Substitutions in a minibinder against an Alistipes peptidyl-prolyl isomerase

The target was a peptidyl-prolyl cis-trans isomerase from unclassified Alistipes.

Target sequence: MYILVLAAAFGGCKDDETYLDKQRTSFESYLSRMDFSYTTPNGVYRYVANADREGYDREVPVEYGDSVSFDFAAYLFSSSIGALYYTNVKEWIPAKDLEVLNPEYWDFSTRRIKLGSASLVKGLEYGLVNSRQNDSLLLFMTSDLVYGTENMGVVNPDQPVVWAVKIKKVVKP

Starting minibinder sequence: MTREELLYEIAEALVSDYDSEGLDDAPEIVAYLKRKFGVDIDVFDAIPIAAALPDLKDDPNYKEKIKIIIKSLEDYDFEKR

Predicted starting complex, target first:
């Protein structure tokens, strides 16, 4: 099954969102255990792993309308970062798994998107806005911000995820 | 101790401690390297290490494959403090 990050139409959630609060609590517990500082833009939990590291030119901000190039690895999440289910970087895949991948479903090109287009997963959009060129991000996404109740094969309905996102280039319109 | 010997010691410790230290994701590996060796790398430098470790711990020839880990650390400046 091929899984690309595409914007999904989210239906309204029933009731009090108790299951989403459990997902948020699990992110906070993990981030606290790792002693990671984070922000929560529009409900995405964002950790900037290289914010305090030297050698990264992070001056260019990401804004709506920008062309953003990035690499990513997408993981399932429960109480910790779980199975990798997609990446565009071959070196991030275990060698034995790389040998048996279906090449029809795996696209190893750096992604380029226009921020604010209707085709983006909302958690990715929210995590990229006001990030910076060269950021190394972990984006913890509750299920409503990624695939919602859709069954994406390896990603079950109501599944929270974590994306590792490396912002490569930001081009202003 | 030579730089090469230190890199091999770190890589072997990662394989040896995989289960006991819970080194199953990149942030756990970064935390482990910092607390045990004082090595401070970016989470994204640990992603290839996290991809490699599960197979190495059960591989009887893992020492030949440890180069993947060493490659991810080869540019780290151990003299920087």
């Amino acid at each position: 099954m091929y899984i690309l990050v595409l914007a999904a139409a989210f239906g309204g959630c029933k009731d009090d969102e108790t299951y989403l609060d459990k997902q948020r609590t699990s992110f906070e517990s993990y981030l606290s255990r790792m002693d990671f500082s984070y922000t929560t833009p529009n409900g995405v939990y964002r950790y900037v792993a290289n914010a305090d590291r030297e050698g990264y030119d992070r001056e260019v901000p990401v804004e709506y309308g920008d062309s953003v190039s990035f690499d990513f690895a997408a993981y399932l999440f429960s109480s910790s970062i779980g199975a990798l289910y997609y990446t565009n970087v071959k070196e991030w895949i275990p060698a034995k798994d790389l040998e048996v991948l279906n090449p029809e479903y795996w696209d190893f090109s750096t992604r380029r998107i226009k921020l604010g287009s209707a085709s983006l997963v909302k958690g990715l959009e929210y995590g990229l806005v006001n990030s910076r060129q060269n950021d190394s991000l972990l984006l913890f996404m509750t299920s409503d911000l990624v695939y919602g109740t859709e069954n994406m094969g390896v990603v079950n309905p109501d599944q929270p995820v974590v994306w590792a996102v490396k912002i490569k280039k930001v081009v202003k319109p | 101790m030579t730089r090469e010997e230190l890199l091999y010691e770190i890589a072997e410790a990662l394989v040896s401690d995989y289960d006991s230290e819970g080194l199953d994701d990149a942030p756990e590996i970064v935390a482990y390297l910092k607390r045990k060796f004082g090595v401070d790398i970016d989470v994204f430098d640990a992603i290839p290490i996290a991809a490699a470790l599960p197979d190495l711990k059960d591989d009887p020839n893992y020492k030949e494959k440890i180069k993947i880990i060493i490659k991810s650390l080869e540019d780290y400046d151990f003299e920087k403090r």

All structures and binding changes described here were predicted computationally, and none was measured in the lab.

Trial 1 changed Phe44 to Trp in the binder's third helix, where the phenyl ring lay against target residues Trp92, Ser136, Leu137, Ala164, Val165 and Lys166. Predicted binding was stronger. The indole gave up Ser136 and Leu137, kept the others and reached the target's Asp71 and Phe72. The larger ring probably filled this site better, outweighing the loss of contacts from binder Ala51 and Asp55 to target Pro94 and Lys96. This variant became the parent sequence.

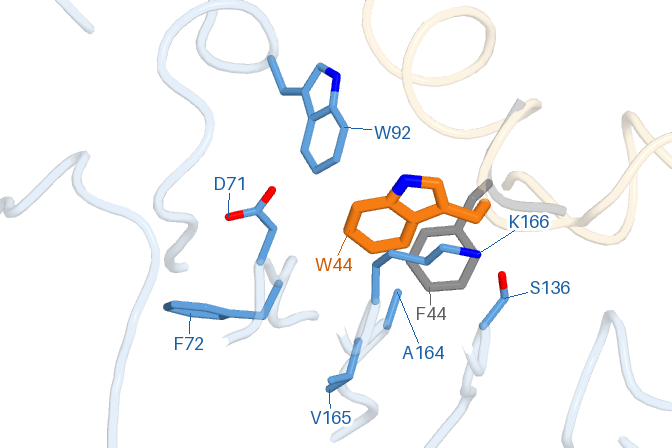
Phe44 (gray) to Trp (orange), with target residues in blue, including Asp71, Phe72, Trp92 and Lys166. These views use one predicted model apiece and draw its polar contacts as dashes; the text follows the consensus of the predictions, so the two can differ.

Trial 2 changed Asp42 to Thr in the loop before that helix. The aspartate had rested against target Arg53 and hydrogen-bonded to Ser136. The substitution was computed to be strongly unfavorable. The binder docked differently, with Thr42 against target Phe36, Tyr47 and Ala49, suggesting that a neutral, branched side chain could not stand in for the carboxylate.

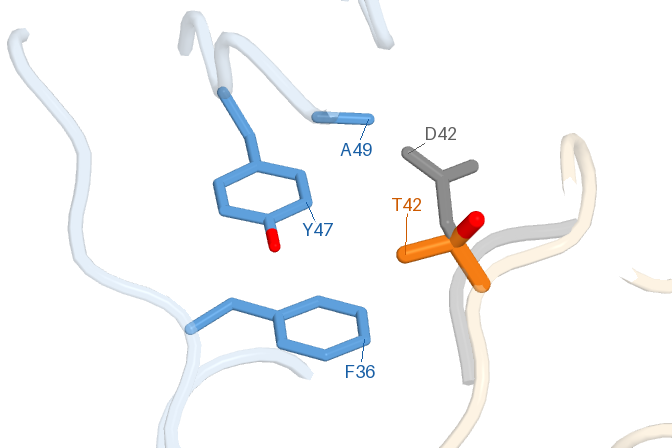
Asp42 to Thr near target Phe36, Tyr47 and Ala49, with the parent overlaid on the variant's pose.

In trial 3, Trp44 to Gly removed the binder's indole from its site among target Asp71, Phe72, Trp92 and Ala164 through Lys166. By the model, this variant was far less likely to bind. It adopted another pose, in which the Gly44 backbone hydrogen-bonded to target Tyr75. The missing ring was the likely cause, although glycine can also weaken a helix.

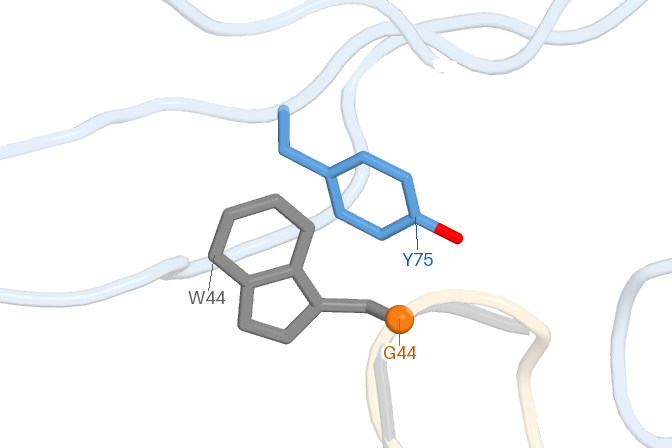
Trp44 to Gly near target Tyr75, with the parent overlaid on the variant's pose.

Trial 4, Trp44 to Arg, replaced the same binder ring beside target Phe72, Trp92 and Lys166. The change was expected to reduce affinity sharply. No reliable binding arrangement emerged, so new contacts could not be assigned. A flexible, positive side chain was presumably a poor match for a largely nonpolar site bordered by a lysine.

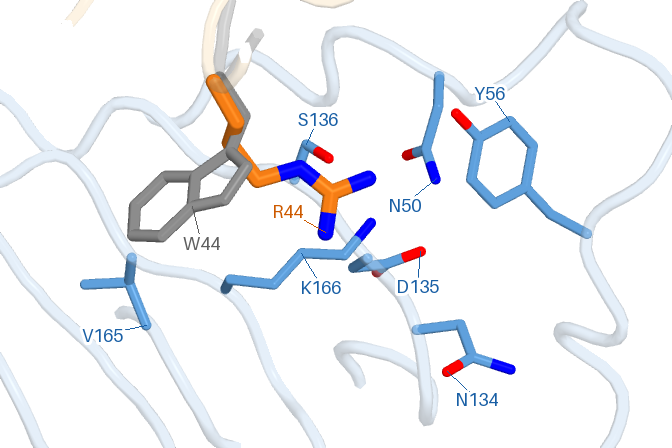
Trp44 to Arg, overlaid on the parent's pose, with target residues including Asp135, Ser136, Val165 and Lys166.

Trial 5 changed Glu28 to Asp in the binder's second helix, shortening a side chain that formed a salt bridge with target Arg33 and leaned on Met34. Predicted binding was much weaker. The model could not place the binder with confidence. Since the charge was unchanged, reach may have mattered, as may aspartate's lower helix propensity.

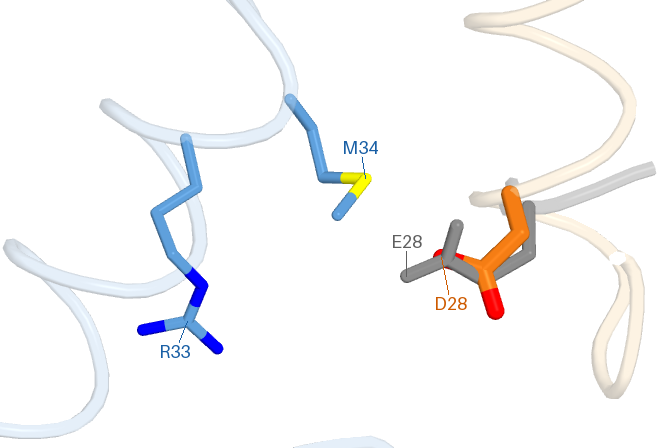
Glu28 to Asp, with target Arg33 and Met34.

Trial 6 changed Ala31 to Ile in the same binder helix, where the methyl group only grazed target Met34. The substitution was computed to be favorable. Ile31 made fuller contact with Met34, probably burying more of its nonpolar side chain. The parent sequence now carried both Ile31 and Trp44.

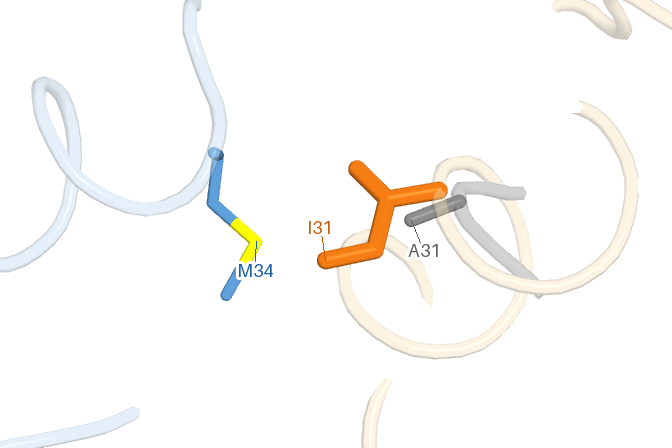
Ala31 to Ile, with target Met34.

In trial 7, Asp42 to Glu lengthened the binder's loop residue that met target Arg53 and Ser136. A large reduction in affinity was expected. The prediction gave no dependable pose. Negative charge alone was evidently insufficient, and the Ser136 hydrogen bond may have required aspartate's shorter reach.

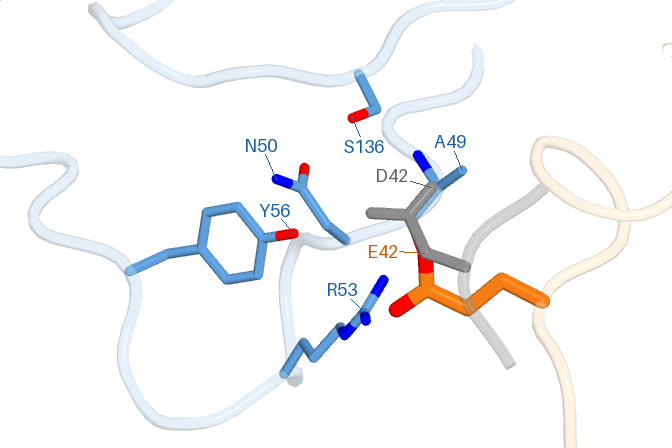
Asp42 to Glu, with target Ala49, Asn50, Arg53, Tyr56 and Ser136.

Trial 8 repeated Glu28 to Asp, now in a binder with Ile31, where the glutamate still engaged target Arg33 and Met34. The variant was much less likely to bind, by the model. Asp28 held no consistent contact, binder Asp25 lost its hydrogen bond to target Tyr30, and binder Pro27 left Tyr30 and Met34. Contacts appeared from binder Trp44 to target Val89, and from binder Asp45 and Tyr76 to target Arg53, but apparently did not make up for the loosening around the second helix.

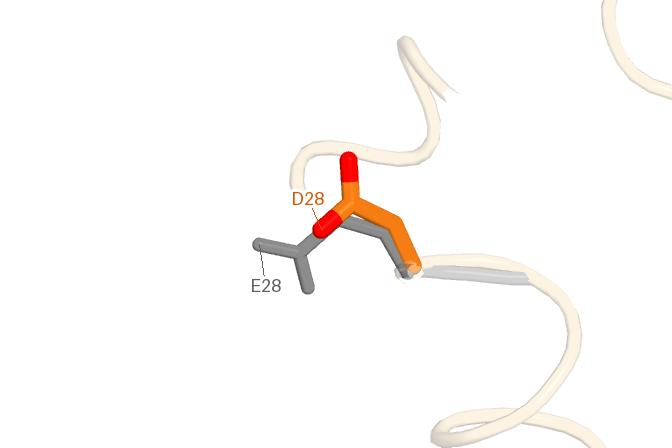
Glu28 to Asp, with the parent overlaid on the variant's pose and no target residue near enough to draw.

Trial 9 changed the binder's Asp42 to Met, exchanging the carboxylate beside target Arg53 and Ser136 for a longer, nonpolar chain. This was computed to be highly unfavorable. No trustworthy docking was found. Taken with the Thr and Glu variants, the result suggested that this position needed both the size and the chemistry of aspartate.

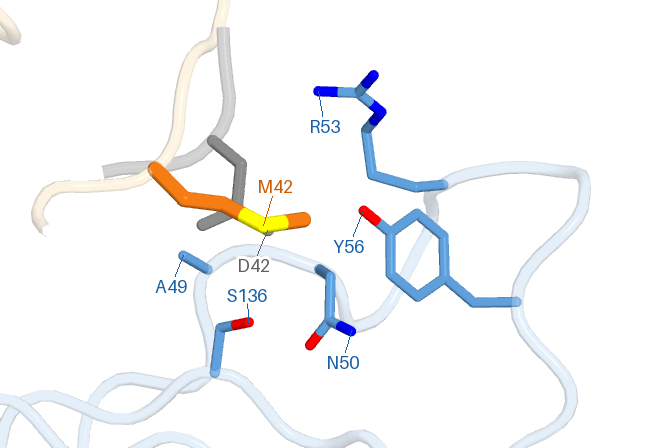
Asp42 to Met, with target Ala49, Asn50, Arg53, Tyr56 and Ser136.

Trial 10 changed Glu28 to Ile, replacing the binder's acid that paired with target Arg33 and touched Met34. Predicted binding was weaker. Ile28 lost the salt bridge but stayed against Met34. That retained contact may explain why the predicted penalty was smaller than for aspartate, which had kept the charge but held neither partner.

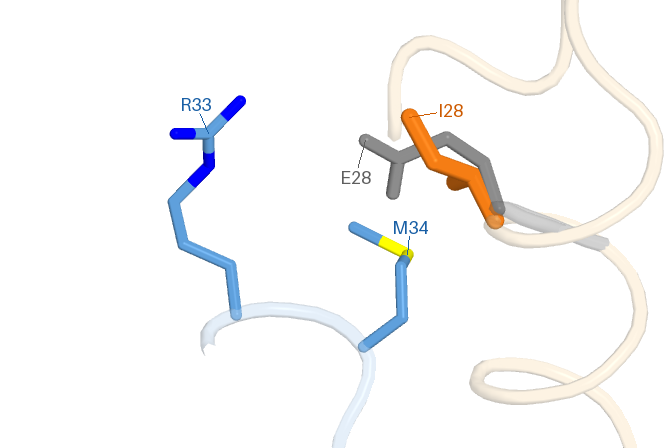
Glu28 to Ile, with target Arg33 and Met34.

In trial 11, Trp44 to Lys replaced the binder's ring that spanned target Phe72, Trp92 and Ala164 through Lys166. The model rated the variant far less likely to bind. The binder sat in a different pose, and Lys44 touched only Trp92. As with arginine, a long, charged chain seemed unable to replace a broad aromatic face.

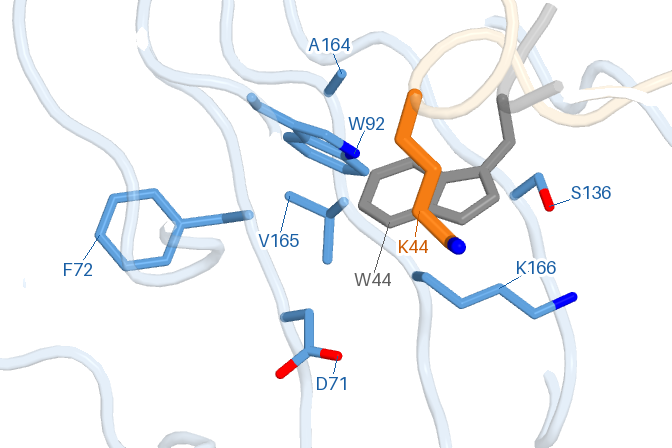
Trp44 to Lys, with target residues including Phe72, Trp92, Ala164 and Lys166.

Trial 12 changed Pro27 to Glu in the binder's second helix. The proline had nestled among target Tyr30, Met34, Phe36 and Ile81. The substitution was expected to reduce affinity greatly. Glu27 touched only Tyr30, to which it hydrogen-bonded, and the binder shifted. Its Asp25 lost target Tyr30 and Ile81 and its Glu28 lost the Arg33 salt bridge, while its Asp42 and Val43 picked up target Tyr47 and Phe36, respectively. The hydrophobic patch probably suited a compact ring better than a carboxylate.

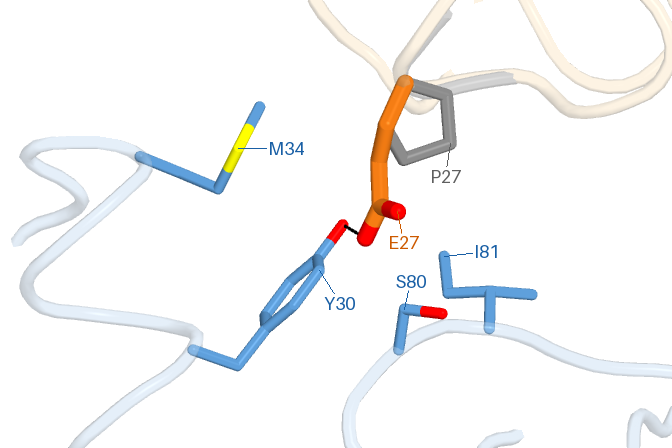
Pro27 to Glu near target Tyr30, Met34, Ser80 and Ile81, with the parent overlaid on the variant's pose.

Trial 13, Trp44 to Phe, restored the binder's starting residue in place of the indole that reached target Asp71 and Phe72. The reversal was computed to be unfavorable. Phe44 traded those partners for Ser136 and Leu137, and binder Asp25 lost contact with target Ile81. The predicted cost was smaller than for Gly, Arg or Lys, consistent with a site that preferred an aromatic ring, especially the larger one.

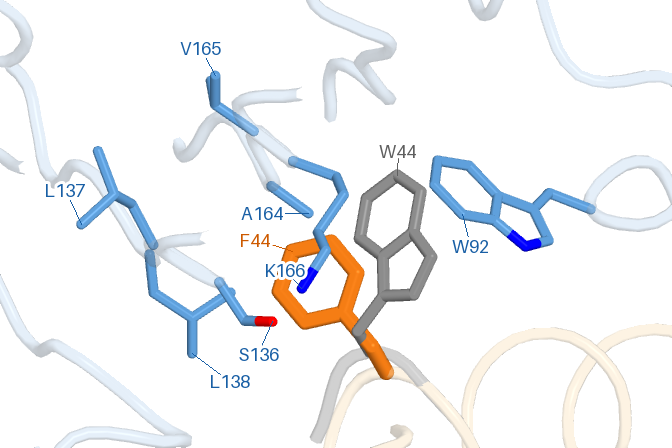
Trp44 to Phe, with target residues including Trp92, Ser136, Leu137 and Val165.

Trial 14 changed Asp25 to Leu in the loop before the binder's second helix, where the aspartate hydrogen-bonded to target Tyr30 and touched Ile81. Predicted binding was far weaker. In a shifted pose, Leu25 lay against target Gly82, and binder Pro27 came away from target Tyr30, Met34 and Phe36. Binder Trp44, Asp45 and Pro54 gained contacts with target Ser136, Arg53 and Pro94, respectively. The hydrogen bond, which leucine's side chain could not make, may have helped keep Pro27 seated.

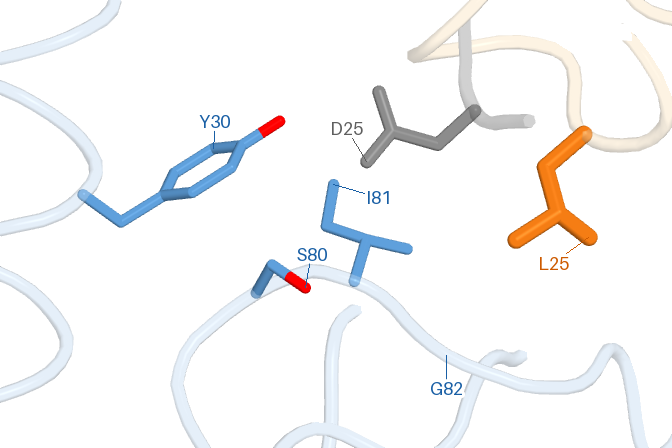
Asp25 to Leu, with target Tyr30, Ser80, Ile81 and Gly82.

In trial 15, Val43 to Ala trimmed a side chain in the binder's third helix that rested on target Ala49 and Leu138. Affinity was expected to fall steeply. Ala43 made no lasting contact, binder Asp25 lost target Ile81, and binder Glu28 lost Arg33 and Met34, although binder Tyr76 gained Arg53. Valine's nonpolar bulk probably helped position the binder well beyond its own site.

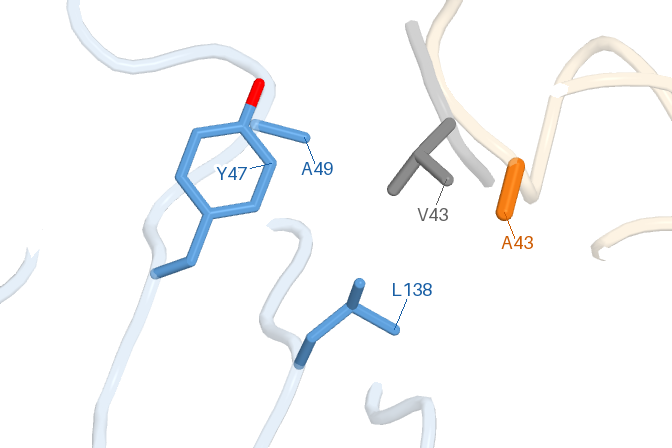
Val43 to Ala, with target Tyr47, Ala49 and Leu138.

The best design overall was that of trial 6, carrying Phe44 to Trp and Ala31 to Ile. Its interface was modelled with confidence, and its predicted binding was stronger than that of the starting design.

Final sequence: MTREELLYEIAEALVSDYDSEGLDDAPEIVIYLKRKFGVDIDVWDAIPIAAALPDLKDDPNYKEKIKIIIKSLEDYDFEKR

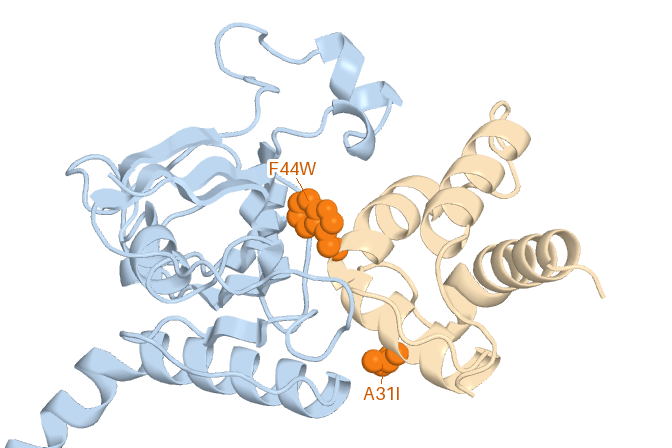
The final complex, with the target pale blue, the binder pale orange, and the binder's Ile31 and Trp44 side chains as orange spheres.

Against this target, the predictions favored a large aromatic residue at binder position 44, with Trp ahead of Phe, facing target Phe72, Trp92 and Ala164 through Lys166. Beside it, they favored the nonpolar bulk of binder Val43 on target Ala49 and Leu138, and the short carboxylate of binder Asp42 by target Arg53 and Ser136. Binder Asp40 and Ile41 also engaged Arg53, and binder Ile47, Pro48 and Ala51 covered Trp92, but these positions were not varied.

Along the target helix bearing Tyr30, Arg33 and Met34, the predictions favored a binder with a hydrogen-bonding Asp25, a compact Pro27, a Glu28 long enough to reach both Arg33 and Met34, and a hydrophobic Ile31. They disfavored glycine or positive charge at binder position 44, alanine at 43, glutamate at 27, leucine at 25 and every replacement tried at 28 and 42, including the seemingly conservative exchanges between Asp and Glu.